The binder, an antibody Fv, covers a stretch of helix and the neighbouring strands and loops on a putative nucleotidyltransferase from Algoriphagus. This surface mixes hydrophobic and acidic side chains. Nothing here is measured: every structure and effect is a prediction.

Target: MIRFGLTDKVIKSLNRVFQLHPNVERVIIYGSRAKGNFLPNSDIDLVIQGENVNFSELLEIENELDELLLPYQIDLSLFHFLSSSKDLLGHIERVGKTFFKKNSLKIEA

Starting design: VH: QVQLQESGPGLVKPSQTLSLTCTVSAYSITSGYYWNWIRQHPGKGLEWIGYIGASGSTNYNPSLKSRVTISRDTSKNQFSLKLSSVTAADTAVYYCARGIRRHPFDSWGQGTTLTVSS VL: DIQMTQSPSSLSASVGDRVTITCRASQNIKNKLAWYQQKPGKVPKPLIYSASSLLSGVPSRFSGSGSGTDFTLTISSLQPEDVATYFCHQSRSYPRTFGAGTKLELK

Folding the sequences together gives this model.
């Protein structure tokens, strides 16, 4: 199955990294892959929602994503740090889609 | 907290090979990040030289690529710069720094001055 | 390579002044622009990442704005400890490239 121009294997690999970081509440995909007008080599544009994720943890997550050695460039930002980027915030609100949500699977069971 | 420390000669003669080593503390260079060399010419801005990644992969500034080798000794947690065929134009303060893609370099060594002079 | 054109090259201002430094990229770099402060005899210190996000411990008088090709660092009320050289840095693509710097001095 392919979502956002990415295989299920790729999506699962990225989400395993987010799962290891309890402060990450949600990850939103935006940009061309969320709009559906991406190219094969388009960035994966992601924003993290989680008020307790600081810059140091952002760097750790980015490093762990880089270690996956995927053939994609991943653009990762913190949602609560985007206050002066009004156009980007508007875009995320219009076209952003949930890519990862802090899992309540243990709760669902 | 990660710490980086440059070491090497302060003076190199023209046409020789510059060799610098960065010793990294409190983080393993094979565990993550990109390990960079950056230089700052007298009275000028900064120039990125290249990196070696946690996987051992390298990437070099095209302007220097023919003269640059970055390598590592993982048993000593060190990475090194060799720059061949140096000239006076290579006189600079050389920094090692930790980074990842798309972000500033978050940890820097204190820098070491290298002078190319006869 | 992405050229980073920084202006002014030097600037003198008084304590309390609003200071503005600009940086222009030769290509679209989205928001992948950082600002560094380098005090005399010290290593560069990052202040701002992603064009506008302040790093921890950076005074709120510093702010960044811009996207695409045109970026601005602002100090809302200059303090004596802000005397330094400021650099912009693009991290959109390799080679990483820097502006030539702005030397900020007190009048």
């Amino acid at each position: 199955m392919i979502r956002f121009g990415l295989t299920d294997k790729v999506i699962k690999s990225l989400n395993r990294v987010f799962q290891l970081h309890p402060n990450v509440e949600r990850v939103i995909i935006y940009g061309s892959r969320a709009k559906g007008n991406f190219l094969p080599n388009s960035d994966i544009d992601l924003v993290i929602q989680g008020e307790n994720v600081n810059f140091s943890e952002l760097l750790e997550i980015e490093n762990e994503l880089d270690e996956l050695l995927l053939p994609y460039q991943i653009d990762l930002s913190l949602f609560h740090f985007l206050s002066s980027s009004k156009d980007l915030l508007g875009h995320i609100e219009r076209v952003g889609k949930t890519f990862f949500k802090k899992n309540s699977l243990k709760i669902e069971a | 907290q990660v710490q980086l420390q440059e070491s090497g000669p302060g003076l190199v003669k023209p046409s020789q090979t510059l060799s610098l080593t960065c010793t990294v503390s409190a983080y393993s260079i094979t565990s993550g990040y990109y390990w960079n060399w950056i230089r700052q010419h007298p009275g000028k801005g900064l120039e990125w030289i290249g990196y070696i990644g946690a996987s051992g992969s390298t990437n070099y500034n095209p302007s220097l690529k023919s003269r640059v080798t970055i390598s590592r000794d993982t048993s000593k947690n060190q990475f090194s710069l060799k720059l061949s065929s140096v000239t006076a134009a290579d006189t600079a303060v050389y920094y090692c720094a930790r980074g990842i893609r798309r972000h500033p370099f978050d940890s820097w060594g204190q820098g070491t001055t290298l002078t190319v002079s006869s | 390579d992405i050229q980073m054109t920084q202006s002014p090259s030097s600037l003198s201002a008084s304590v309390g002044d609003r200071v503005t430094i600009t940086c222009r990229a030769s290509q679209n770099i989205k928001n992948k622009l950082a600002w560094y402060q380098q005090k005399p005899g010290k290593v560069p210190k990052p202040l701002i990442y992603s064009a506008s996000s302040l790093l921890s411990g950076v005074p709120s008088r510093f702010s960044g704005s811009g996207s695409g090709t045109d970026f601005t660092l602002t100090i809302s009320s200059l303090q004596p400890e802000d005397v330094a050289t400021y650099f912009c840095h693009q991290s959109r693509s390799y080679p990483r490239t820097f502006g030539a710097g702005t030397k900020l001095e007190l009048k």

Numbering is sequential along each chain, not by antibody convention. Binder residues are marked heavy-chain or light-chain; unmarked ones are the target's. Each mutant is compared with the reference, the best design so far.

Are heavy-chain glutamate in place of Gly32, isoleucine in place of Tyr33 and asparagine in place of Arg102 likely to harm binding? The glycine grazes Asn63 and Glu67, the tyrosine's backbone hydrogen-bonds Asn63, and the arginine engages Asp43 and Gln73.

Result: Yes, likely harmful. No reliable pose emerges. Adding acid and removing positive charge may suit this acidic surface poorly.

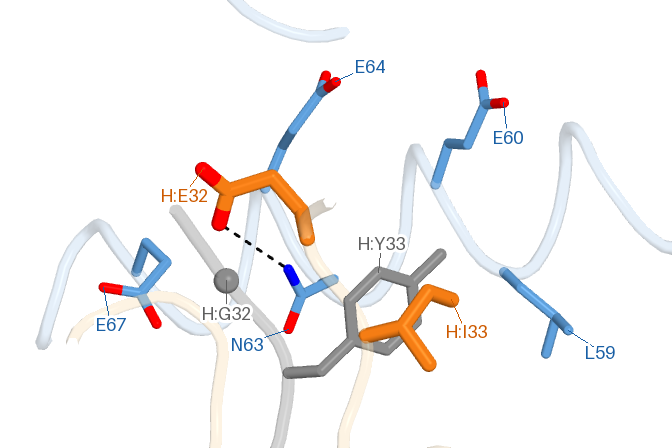
Heavy-chain Ile33 and Glu32 near target Asn63 and Glu67, with old side chains gray, new ones orange and target residues blue. Only one of the repeated predictions is pictured each time, with dashes for its possible hydrogen bonds; the text goes by what most predictions agree on, which may be fewer bonds.

Only mutants predicted to improve binding fit the budget. Does one with heavy-chain proline in place of Gly32, plus light-chain isoleucine in place of Tyr49 and glycine in place of Ser52, qualify? The tyrosine lies against Phe55, Leu58 and Phe81; the serine skims Ser84 and Ser85.

Result: It doesn't; predicted binding goes down and placement is uncertain. Losing aromatic packing may contribute.

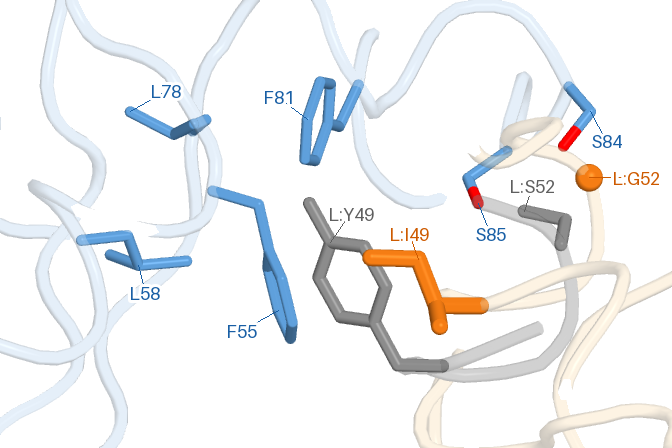
Light-chain Ile49 and Gly52 near target Phe55, Phe81 and Ser84.

Do heavy-chain arginine in place of Gly32 and tryptophan in place of Tyr33, with light-chain lysine in place of Tyr49, make a better binder? The first two sites face Asn63, the third the phenylalanines.

Result: No, a worse one is predicted, without a dependable pose. Lysine may be uncomfortable among hydrophobic residues.

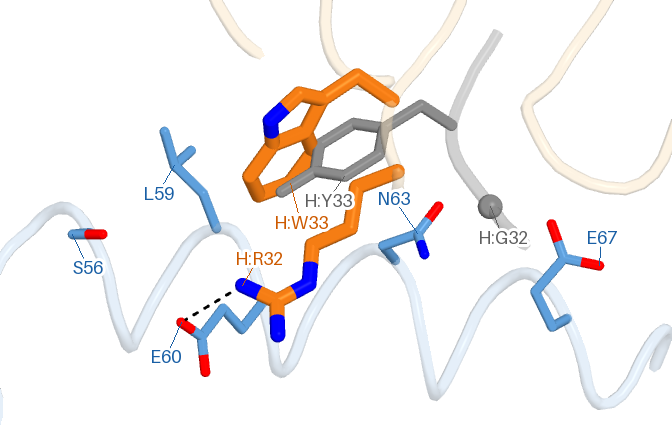
Heavy-chain Trp33 and Arg32 near target Leu59, Asn63 and Glu67.

Is a mutant with heavy-chain threonine in place of Gly32 and leucine in place of Arg102, plus light-chain tryptophan in place of Ser53, a poorer binder? The arginine pairs with Asp43; the serine touches Phe81 and hydrogen-bonds its backbone.

Result: Yes, poorer in the prediction, with its position unresolved. Leucine cannot form the salt bridge, one possible cost.

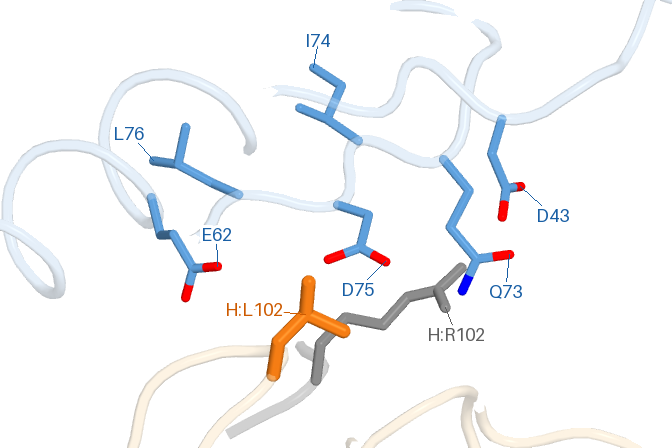
Heavy-chain Leu102 near target Asp43, Gln73 and Asp75.

Is methionine in place of light-chain Ser53, beside Phe81, likely to harm binding on its own?

Result: Yes, likely harmful. With no trustworthy pose, contacts cannot explain why.

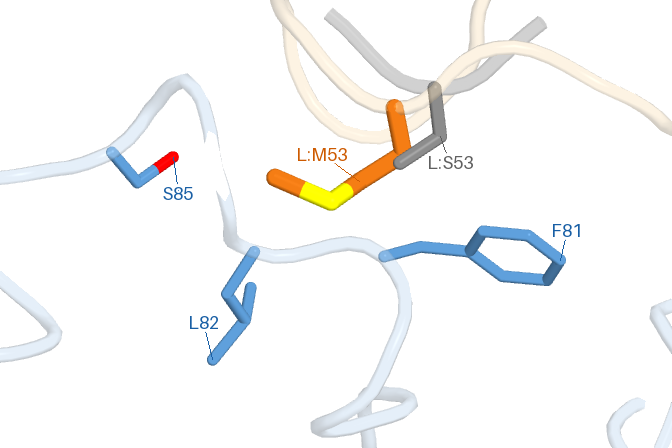
Light-chain Met53 near target Phe81 and Leu82.

Does heavy-chain glutamine in place of Ile100, with light-chain asparagine in place of Lys32 and glutamine in place of Leu55, qualify as an improvement? The isoleucine contacts Leu59, Glu62 and Asn63, the lysine pairs with Asp75, and the leucine meets Phe55.

Result: It doesn't; expected binding falls and docking is unclear. Neutral amides probably substitute poorly for charge and hydrophobic contact.

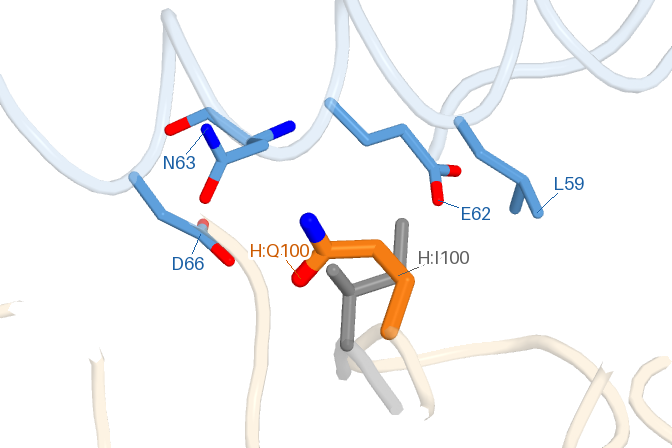
Heavy-chain Gln100 near target Leu59, Glu62 and Asn63.

Does heavy-chain phenylalanine in place of Ile100, with light-chain phenylalanine in place of Ser53 and lysine in place of Leu55, make a better binder? The old residues touch Leu59, Phe81 and Phe55, respectively.

Result: No, a worse one as modelled, with no settled pose. Crowding against the helix or charge beside Phe55 could be responsible.

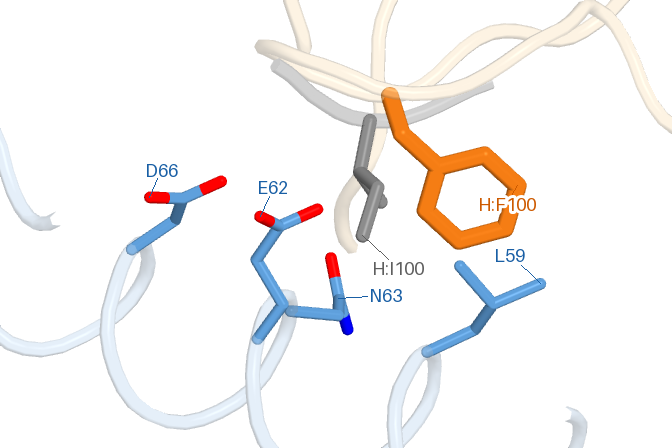
Heavy-chain Phe100 near target Leu59, Glu62 and Asn63.

Does leucine alone in place of heavy-chain Ile100, which rests on Leu59, Glu62 and Asn63, give a poorer binder?

Result: Yes, a poorer binder is predicted, and its placement is doubtful. The two residues are isomers, so shape may matter here.

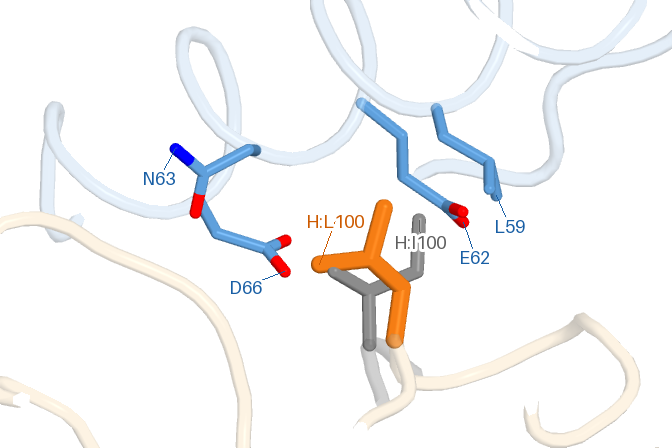
Heavy-chain Leu100 near target Leu59, Glu62 and Asn63.

Is heavy-chain tyrosine in place of Gly32, with light-chain tyrosine in place of Lys32 and asparagine in place of Ser52, likely to harm binding? The lysine pairs with Asp75; the others hardly reach the target.

Result: Yes, likely harmful. No convincing pose appears, perhaps partly because that salt bridge cannot form.

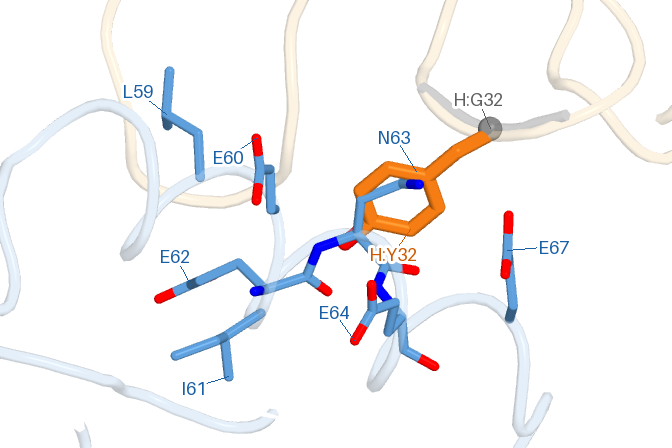
Heavy-chain Tyr32, overlaid on the reference pose, near target Asn63 and Glu67.

Do heavy-chain glycine in place of Ile100 and glutamine in place of His103, with light-chain arginine in place of Lys30, qualify as an improvement? The isoleucine and histidine both contact Leu59 and Glu62; the lysine pairs with Asp43 and Asp45.

Result: They qualify; predicted binding goes up, and all three enter the reference. The glycine only brushes the helix. The glutamine keeps histidine's hydrogen bond to Glu62 and adds contact with Phe55 and the Leu76 backbone. The arginine bridges Asp45 and Asp75. Less bulk may let the heavy-chain loop settle closer, though no edit can be credited separately.

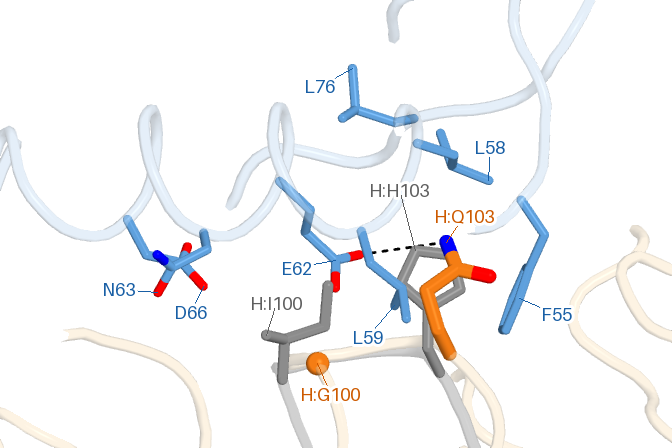
Heavy-chain Gln103 and Gly100 near target Phe55, Leu59 and Glu62.

Does heavy-chain glycine in place of Tyr33, with light-chain arginine in place of Lys32 and tyrosine in place of Ser53, make a better binder? The old tyrosine contacts Leu59 and Asn63, the lysine Asp75 and the Leu76 backbone, and the serine Phe81.

Result: Yes, a far better one is predicted, and it becomes the reference. The arginine keeps lysine's partners and adds a hydrogen bond to Ser77, while the new tyrosine lies against His80 and Phe81. The glycine gives up most contact, but heavy-chain Tyr27 and Arg98 gain hydrogen bonds to Glu60 and Ser56. Removing the ring may let them approach, although the three contributions are inseparable.

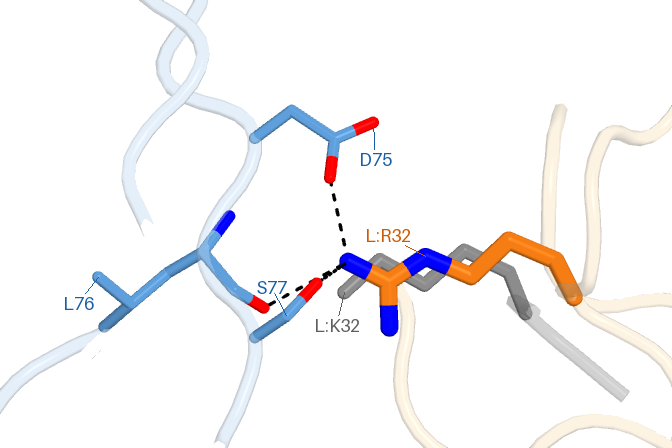
Light-chain Arg32 near target Asp75, Leu76 and Ser77.

Does proline in place of heavy-chain Gln103 give a poorer binder? The glutamine nestles against Phe55, Leu58 and Leu59 and hydrogen-bonds Glu62 and the Leu76 backbone.

Result: Yes, far poorer in the prediction, with no reliable pose. Proline cannot donate those bonds and may distort the loop.

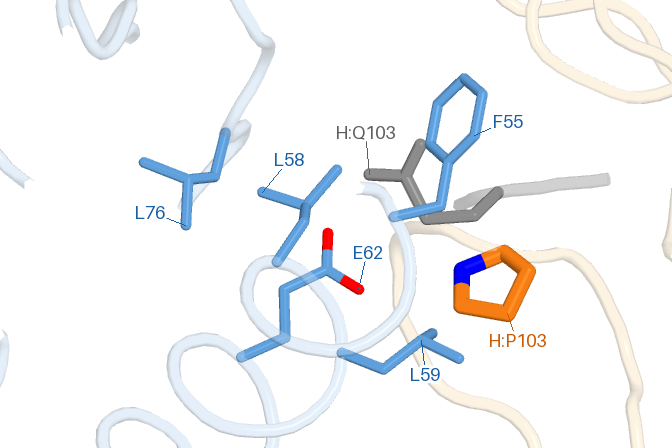
Heavy-chain Pro103 near target Leu58, Glu62 and Leu76.

Are heavy-chain proline in place of Gly100 and serine in place of Asp106, with light-chain arginine in place of Tyr53, likely to harm binding? The glycine skims Leu59 and Glu62, the aspartate touches Phe55, and the tyrosine covers His80 and Phe81.

Result: Yes, likely very harmful, leaving placement uncertain. A stiffer loop or lost ring packing could contribute.

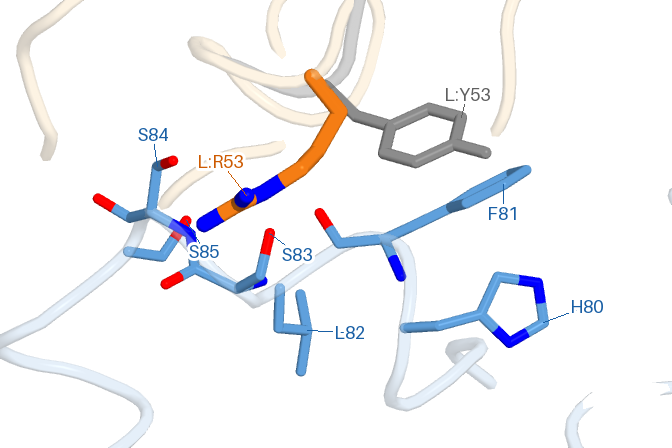
Light-chain Arg53, overlaid on the reference pose, near target His80 and Phe81.

Does serine in place of heavy-chain Gln103, which spans Phe55, Glu62 and Leu76, qualify as an improvement?

Result: It doesn't; predicted binding drops sharply. Serine still hydrogen-bonds Glu62 but loses the other contacts. The pose shifts, and although new contacts form elsewhere, heavy-chain Arg102 loses its salt bridge to Asp43. This site apparently needs reach as well as polarity.

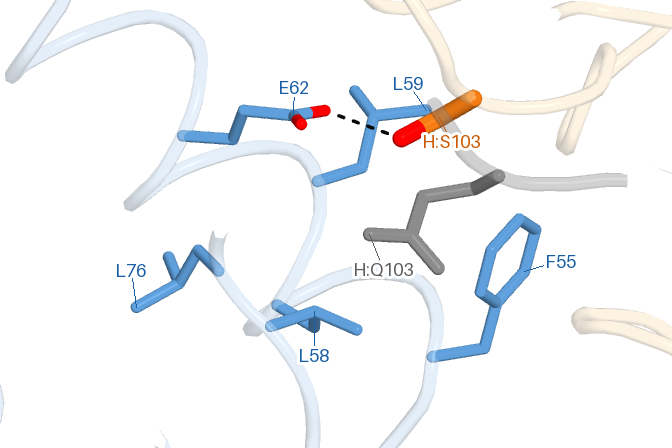
Heavy-chain Ser103 near target Phe55, Glu62 and Leu76.

Does tyrosine in place of light-chain Asn31, which only grazes Leu82 and Leu88, make a better binder?

Result: Yes, it is predicted to, and the reference takes this edit. The tyrosine rests on Ser77, Leu82 and Leu88 and hydrogen-bonds target Tyr30, Asp75 and Ser77. A ring tipped with a hydroxyl seems well matched to this partly hydrophobic, partly polar spot.

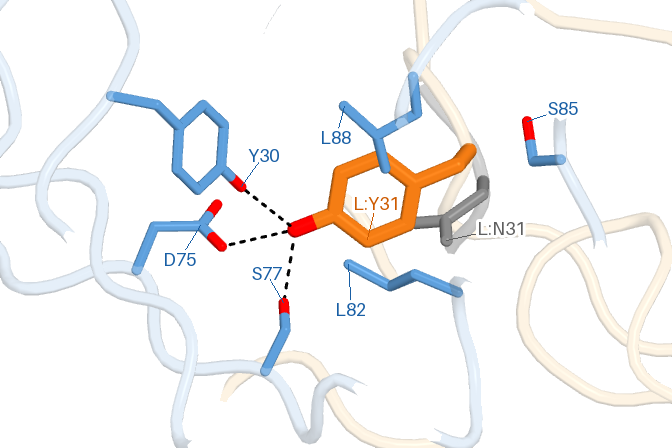
Light-chain Tyr31 near target Tyr30, Asp75, Ser77, Leu82 and Leu88.

Do heavy-chain glutamate in place of Tyr27, glutamate in place of Gly32 and lysine in place of Arg98 give a poorer binder? The tyrosine hydrogen-bonds Ser56 and Glu60, the glycine skims the same helix, and the arginine contacts Ser56 and Leu59.

Result: Yes, a far poorer one is predicted, without a dependable pose. Target Glu60 may repel the added acids.

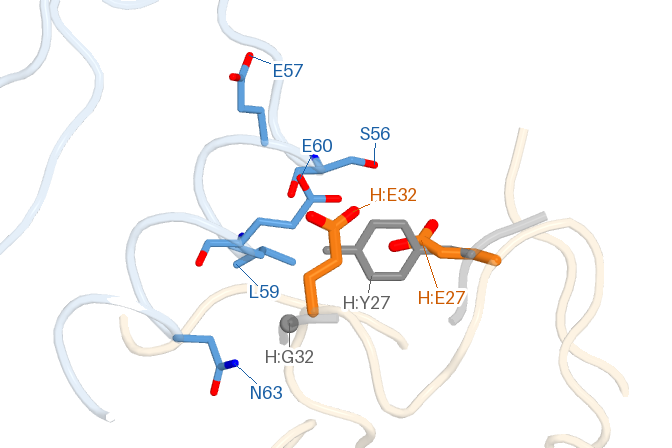
Heavy-chain Glu32 and Glu27, overlaid on the reference pose, near target Ser56 and Glu60.

Are heavy-chain threonine in place of Gly100 and serine in place of Asp106, with light-chain tryptophan in place of Tyr49, likely to harm binding? The glycine sits by Leu59 and Glu62; the other two touch Phe55, and the tyrosine also Phe81.

Result: Yes, likely very harmful, and the pose is unresolved. Added bulk may crowd the interface, but the cause remains open.

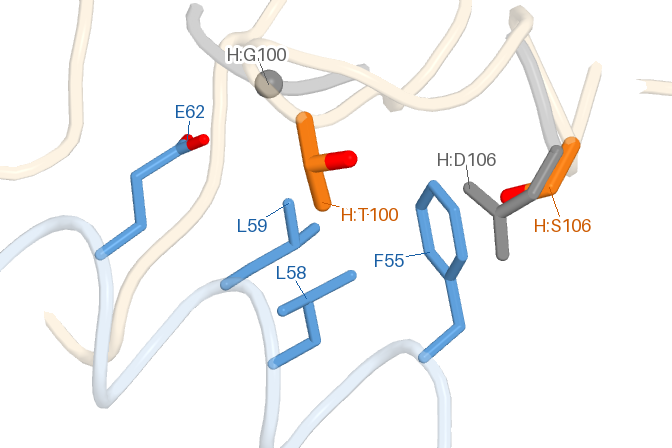
Heavy-chain Thr100 and Ser106, overlaid on the reference pose, near target Phe55 and Leu59.

The best design overall carries heavy-chain Gly33, Gly100 and Gln103 with light-chain Arg30, Tyr31, Arg32 and Tyr53. It is predicted to bind far better than the start, with a confidently modelled interface.

Final design: VH: QVQLQESGPGLVKPSQTLSLTCTVSAYSITSGGYWNWIRQHPGKGLEWIGYIGASGSTNYNPSLKSRVTISRDTSKNQFSLKLSSVTAADTAVYYCARGGRRQPFDSWGQGTTLTVSS VL: DIQMTQSPSSLSASVGDRVTITCRASQNIRYRLAWYQQKPGKVPKPLIYSASYLLSGVPSRFSGSGSGTDFTLTISSLQPEDVATYFCHQSRSYPRTFGAGTKLELK

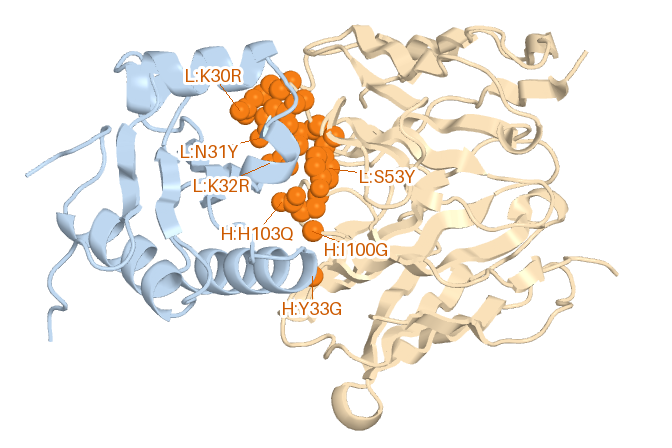
The whole final complex, with the target pale blue, the binder pale orange and side chains that differ from the start as orange spheres.

For this target, the predictions favor positive charge facing Asp43, Asp45 and Asp75, supplied by heavy-chain Arg102 and light-chain Arg30, Arg32 and Arg92. They favor light-chain tyrosines at 31, 49 and 53 over the surface formed by Phe55, His80, Phe81, Leu82 and Leu88. Heavy-chain 103 needs a polar side chain long enough to pack while bonding to Glu62, and heavy-chain Tyr27 and Arg98 hold the helix at Ser56 and Glu60. Glycines at heavy-chain 33 and 100 appear to leave useful room, though neither is tested alone.

The predictions argue against serine or proline at heavy-chain 103. Less certainly, because the edits come in groups, they also discourage acids near Glu60, removing the positive charges and replacing heavy-chain Gly32 or light-chain Tyr49.